The target was the Rap1a immunity protein domain-containing protein from Saccharospirillum salsuginis, possibly a single domain of it: MSCTFKSIGFATAMLVCCTAFGKASNYRWHISGNELLEICESNSVSCYFFAMGGFETYSLLKGTGQATTDLEVCMPPEATGHQIADIVTAYLKRIPADRHRPAALLSMYALSEAFPCGYE

The starting nanobody, numbered sequentially rather than by an antibody scheme, was: QVQLVESGGGLVQAGGSLTLSCVASGRTKSIRTMGWFRQAPGKEREFVAAISLLFGSTNYADSVKGRFTISRDDAKNTVYLQMNSLKPEETAVYYCAAARLSGTLEGPEDYDYWGQGTQVTVSS

Predicted structure:
Amino acid sequence: MSCTFKSIGFATAMLVCCTAFGKASNYRWHISGNELLEICESNSVSCYFFAMGGFETYSLLKGTGQATTDLEVCMPPEATGHQIADIVTAYLKRIPADRHRPAALLSMYALSEAFPCGYE
Amino acid sequence: QVQLVESGGGLVQAGGSLTLSCVASGRTKSIRTMGWFRQAPGKEREFVAAISLLFGSTNYADSVKGRFTISRDDAKNTVYLQMNSLKPEETAVYYCAAARLSGTLEGPEDYDYWGQGTQVTVSS
Repeated sequence: MSCTFKSIGFATAMLVCCTAFGKASNYRWHISGNELLEICESNSVSCYFFAMGGFETYSLLKGTGQATTDLEVCMPPEATGHQIADIVTAYLKRIPADRHRPAALLSMYALSEAFPCGYE
Repeated sequence: QVQLVESGGGLVQAGGSLTLSCVASGRTKSIRTMGWFRQAPGKEREFVAAISLLFGSTNYADSVKGRFTISRDDAKNTVYLQMNSLKPEETAVYYCAAARLSGTLEGPEDYDYWGQGTQVTVSS
């Protein structure tokens, strides 16, 4: 089977897969912090649901042992969605040089900064 | 807590170069930003440079851009300030600082931990 991009039929599909292994895809799997900042400034509900989706996934995977990371977030049970949106917004505004990075990563860093575990 | 120890200060002639080091120890996992400030006698502590420990991105005071370079060695918990083309007005005590916050942190009030300072003297 050849890995060239312009074949047709089944070989075309296989060639696209081989090319994708060696080159960047045209499809993005994630939004950037720039896009998230726009969302957070215009729609705080969408903002905190994005952040909570990332946090809940992190919490479940870490708690079940399916992922390991040094990243720790100790979310207070009293934290509100608007508070979370404010935290994410403020964080994104402070890091313009790195805002192009994946939003899911940046929102978790924002929560980790605001809600660290193991206070002195 | 976090302890910061500077080294590398000293006497240098104008136009010369000097490298400062700052070693962090203690509970360093929470530190997001490290930076350098300086204070000449009778003046306020002035921002020089900062580096993100998460991303490696840097920012500099306008007065040092192009001449000073901040860098880090994560394996040694060490941040460096390479100072080139030094001027006599850059004579000061240089302080290493560390913050739990990310961002462009140019105010001294943004930093949680400070070193003791190292003297840099630039002779004309």

All structures and effects described here came from comparing computer-predicted interfaces, and none was measured.

The first variant combined R100T and S102G in CDR3, and predicted binding deteriorated versus the starting design. Binder position 100 only grazed the target's Glu113 with either residue. Gly102 kept the backbone hydrogen bonds to target Arg94 and Glu113, but lost the serine's side-chain bond to Glu113 and its packing against Tyr91. Those losses may have outweighed a new contact between binder Leu105 and target Arg94, although the two mutations were not separated.

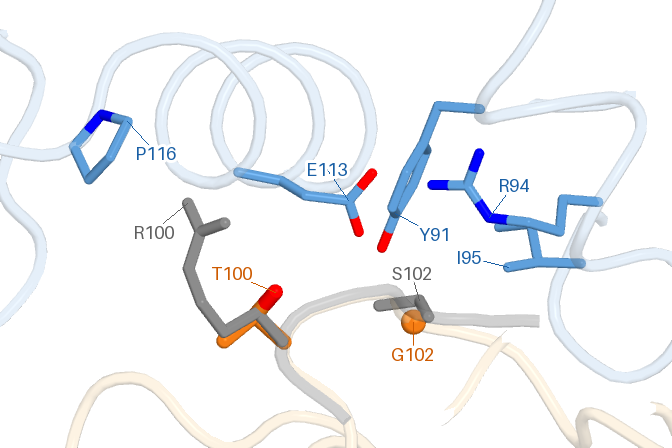
R100T and S102G near target Tyr91, Arg94 and Glu113, with old side chains in gray, new ones in orange and target residues in blue. Each close-up shows one of several predicted models, with close polar atoms joined by dashes; a bond that most other predictions lack is treated as absent in the text.

When S30R was introduced into CDR1, binding was predicted to improve. Ser30 had made no stable contact, whereas the arginine lay against Pro116 in a target loop. Reaching that loop probably helped, and this variant became the current lead.

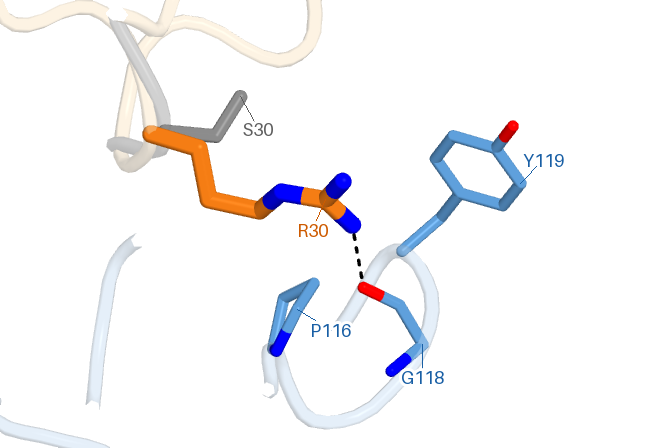
S30R beside target Pro116, Gly118 and Tyr119.

With R32L, also in CDR1, the modelled interface was worse than that of the current lead. Arg32 had formed a salt bridge with target Glu113 and hydrogen bonds to Ser112 and the backbone of Tyr109. Leucine still rested against Glu113 but could offer this helix no polar partner, the likely reason for the decline.

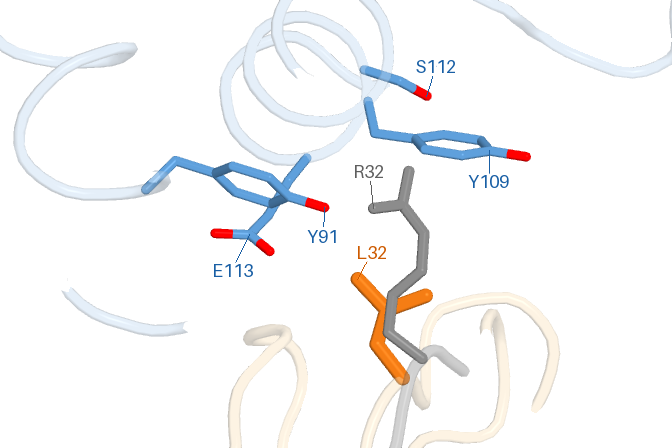
R32L with target Tyr109, Ser112 and Glu113.

Carrying L101P in CDR3, the binder was predicted to bind far less strongly. Its Leu101 had packed against target Glu113, while proline only brushed that residue and Arg94. Proline also restricts the backbone, so it may have strained the loop that presented the neighbouring Ser102.

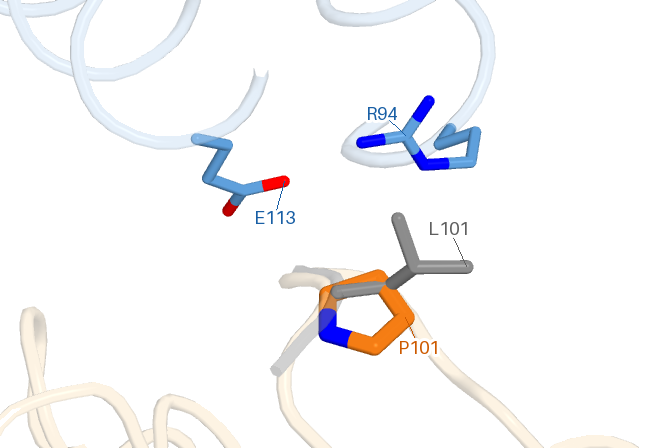
L101P next to target Arg94 and Glu113.

Next came L54M with S57M in CDR2, and predicted binding deteriorated sharply versus the current lead. Leu54 had leaned on target Tyr109, and Ser57 had hydrogen-bonded to target Asp98. The variant could not be placed reliably on the target, so its contacts were unknown. Losing the serine hydroxyl was a plausible cost, but this pair alone could not show which mutation mattered.

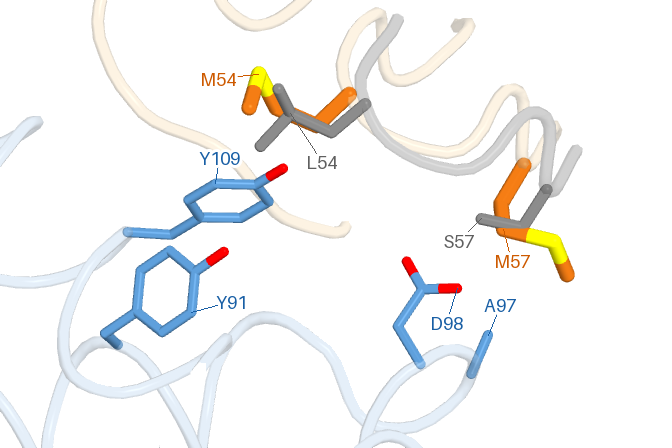
L54M and S57M with target Tyr91, Asp98 and Tyr109.

Once F55K was introduced into CDR2, binding was expected to weaken greatly. Phe55 had nestled among the target's Asp98, Arg101, Leu106 and Tyr109, and with lysine no dependable binding mode emerged. A flexible, charged chain was presumably a poor substitute for a flat, nonpolar ring here, even with an aspartate nearby.

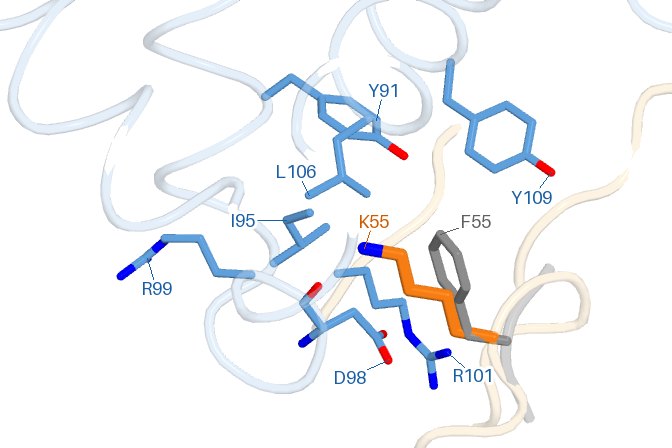
F55K, overlaid on the earlier design's pose, among target Asp98, Arg101, Leu106 and Tyr109.

The computed interface for R30M with L101V was worse than the current lead's. Met30 gave up the packing against target Pro116 and only skimmed Tyr119. Val101 still met target Glu113, but the adjacent Ser102 lost its side-chain hydrogen bond to that glutamate. Either loss could have contributed, and a new bond from the backbone of binder Phe55 to target Arg101 evidently did not compensate.

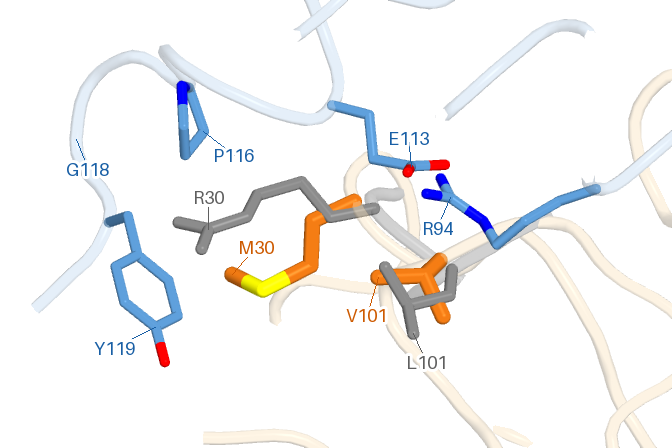
R30M and L101V with target Glu113, Pro116 and Tyr119.

With R27E in CDR1 and F55P in CDR2, the nanobody was predicted to bind much less strongly. Arg27 had hydrogen-bonded to the backbone of target Tyr119, whereas Glu27 made only glancing contact with Glu120, a like charge. Pro55 retained target Asp98 and Tyr109 but no longer reached Arg101 or Leu106, and binder Ser102 came away from target Tyr91. Binder Arg30, Arg32 and Leu54 picked up contacts with target Tyr119, Ser112 and Tyr91, respectively, without rescuing the variant. Charge repulsion and the missing aromatic ring were both possible causes.

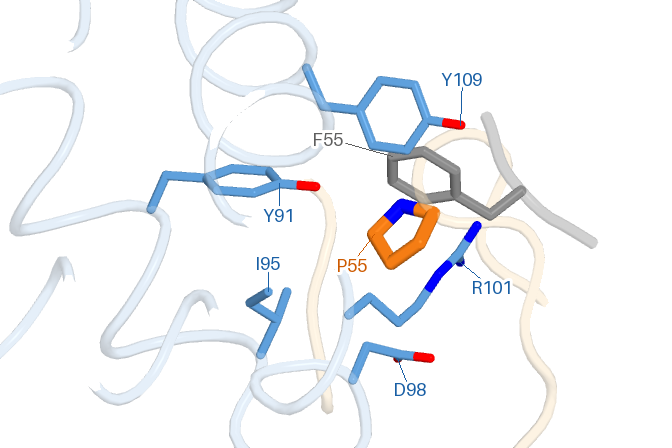
F55P, with the old binder overlaid on the new pose, near target Asp98, Arg101 and Tyr109.

S52N and L54I were then paired in CDR2, and predicted binding improved over the current lead. Ser52 had lacked a consistent partner, while asparagine lightly touched target Ile95 and Asp98. Ile54 sat against target Tyr109 as leucine had, and binder Phe55 extended its packing to target Leu105. The pair may have seated the ring better, though neither mutation could be credited alone. Both were carried forward with S30R as the current lead.

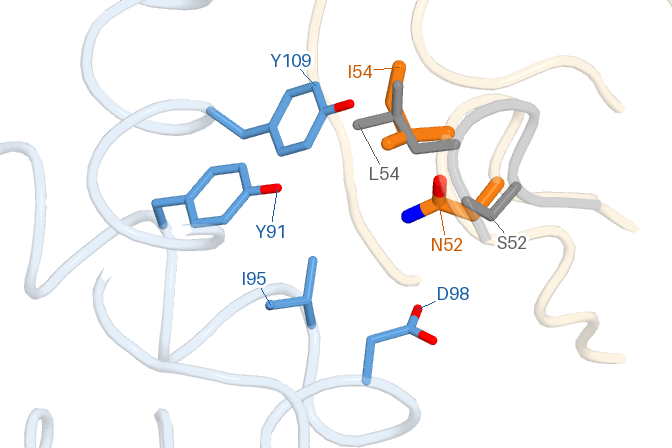
S52N and L54I with target Ile95, Asp98 and Tyr109.

When G103S and T104D were introduced into CDR3, modelled binding weakened severely. Gly103 had only grazed target Arg94 and Ile95, and serine now packed against Arg94. However, the backbone-to-backbone hydrogen bond between Thr104 and that arginine disappeared, and Asp104 scarcely met it or target Pro96. No salt bridge formed despite the opposite charges. The loop may have needed glycine's flexibility, the threonine, or both to align its backbone.

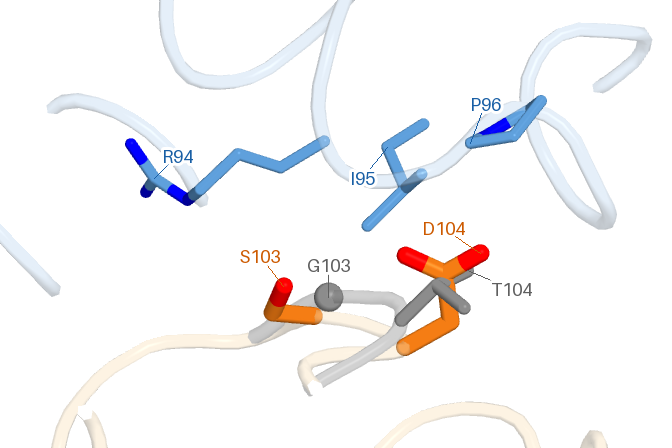
G103S and T104D beside target Arg94, Ile95 and Pro96.

The predicted interface for I54M was about equal to that of the current lead, which kept Ile54. Methionine covered target Tyr109 much as isoleucine had, suggesting that several aliphatic shapes suited this aromatic surface. It also made S57M the likelier culprit in the earlier double-methionine variant, although that one had lacked Asn52.

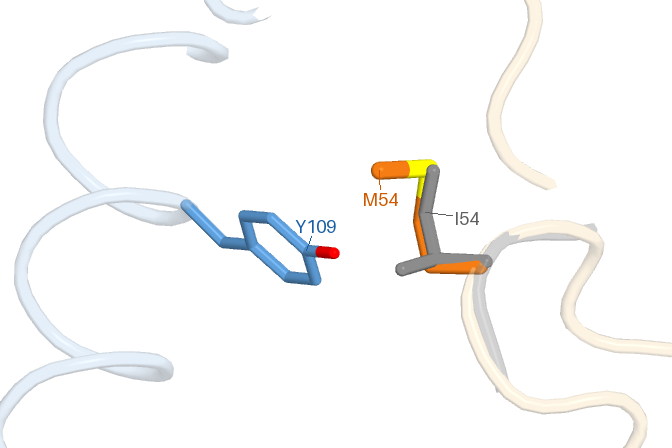
I54M against target Tyr109.

Mutated by F55M and S102F, the binder was expected to bind far less strongly. Phe55 had packed against five target residues, and Ser102 had hydrogen-bonded to target Arg94 and Glu113. The variant had no trustworthy placement. Removing the CDR2 ring or crowding a small polar site in CDR3 could each have been responsible.

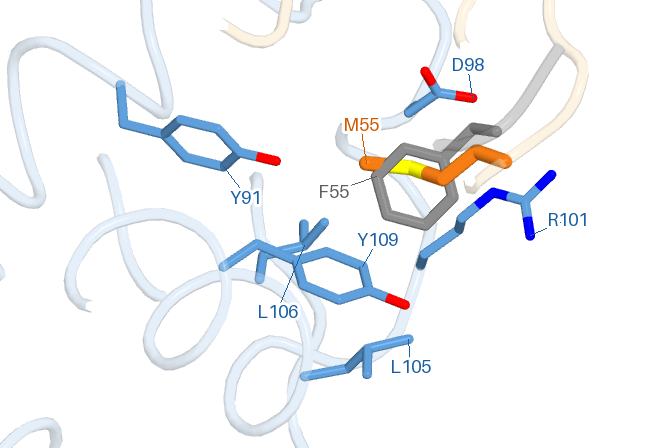
F55M among target Asp98, Arg101, Leu105, Leu106 and Tyr109.

With R30N, predicted binding held steady versus the current lead, and Arg30 stayed. Asparagine only brushed target Pro116 and Tyr119, where arginine had packed against the proline. Neither a positive charge nor close packing therefore seemed essential, and the contacts did not fully explain why serine had done worse.

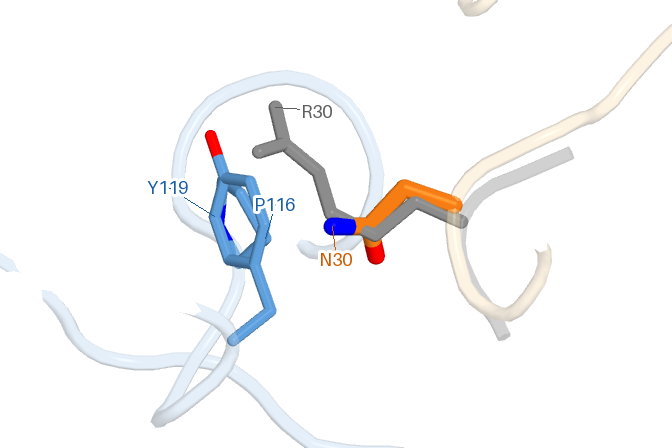
R30N near target Pro116 and Tyr119.

Introducing N52H was predicted to weaken binding. Histidine kept neither of the asparagine's light contacts with target Ile95 and Asp98. Binder Phe55 also lost its packing with target Leu105, as did binder Leu101 with target Glu113. The bulkier ring may have shifted how the nanobody sat, suggesting that position 52 acted largely through other residues.

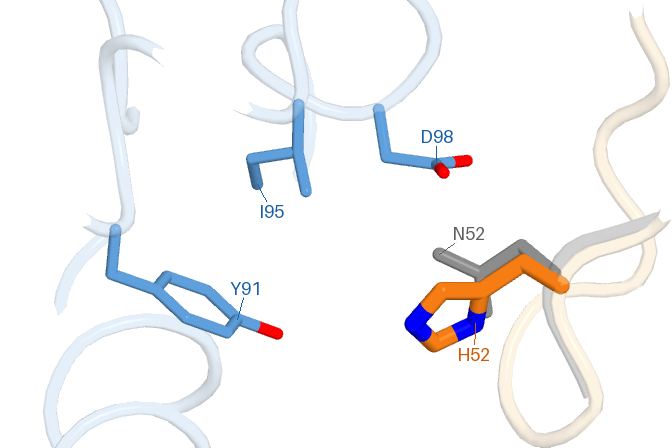
N52H with target Tyr91, Ile95 and Asp98.

For F55K with G103E, the modelled interface was far worse than the current lead's. No reliable arrangement replaced the broad packing of Phe55 or the light contact of Gly103 with target Arg94 and Ile95. F55K alone had already done comparable damage, so the glutamate's effect could not be judged.

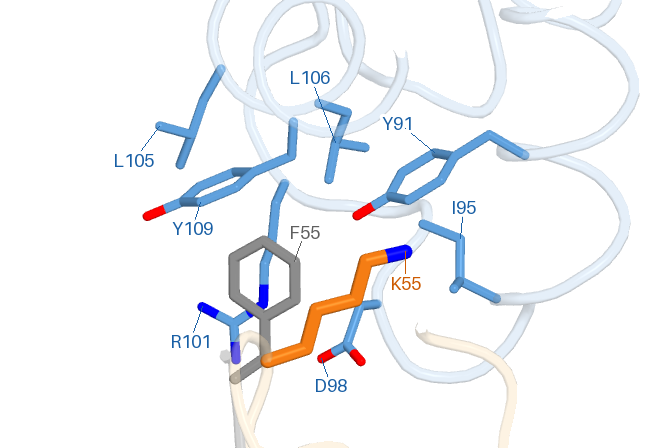
F55K, superimposed on the earlier design's pose, with target Asp98, Arg101, Leu105, Leu106 and Tyr109.

Bearing R30Y, the binder was predicted to bind about as strongly as the current lead. Tyrosine preserved the packing against target Pro116 and added a hydrogen bond to the backbone of Cys117, while binder Arg27 gained one to the backbone of target Gly118. These extra bonds brought no clear benefit, perhaps because water could satisfy the loop equally well, and the mutation was not kept.

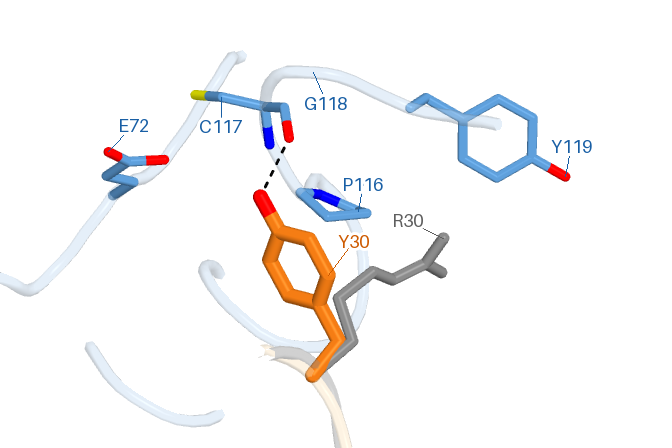
R30Y beside target Pro116, Cys117 and Gly118.

The best design overall thus carried S30R, S52N and L54I. It was predicted to bind far better than the starting nanobody, with moderate confidence in the modelled interface. Its sequence was: QVQLVESGGGLVQAGGSLTLSCVASGRTKRIRTMGWFRQAPGKEREFVAAINLIFGSTNYADSVKGRFTISRDDAKNTVYLQMNSLKPEETAVYYCAAARLSGTLEGPEDYDYWGQGTQVTVSS

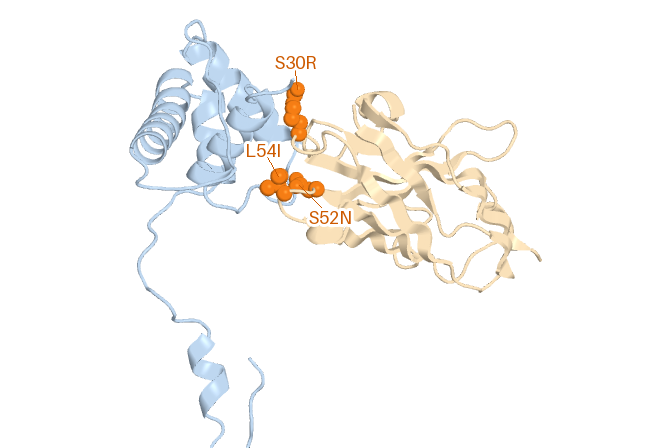
The final complex, with the target in pale blue, the binder in pale orange and side chains that differ from the start as orange spheres.

Taken together, the predictions favored a binder anchored by Phe55, its ring set among target Asp98, Arg101, Leu105, Leu106 and Tyr109. Around it they favored an aliphatic residue such as isoleucine or methionine at 54, asparagine over histidine at 52, and probably a small hydrogen-bonding serine at 57 facing target Asp98. In CDR3 they preferred Leu101, Ser102, Gly103 and Thr104 left intact, supplying packing and hydrogen bonds to target Arg94 and Glu113. In CDR1 they favored Arg32, which in the final model bonded to target Ser112, and accepted arginine, asparagine or tyrosine at 30. Arg27 engaged target Tyr119 and Glu120, though it was never tested alone. The clearest changes to avoid were lysine at 55, proline at 101 and leucine at 32. Acidic residues at 27, 103 and 104 also deserved caution, though each appeared only alongside another mutation.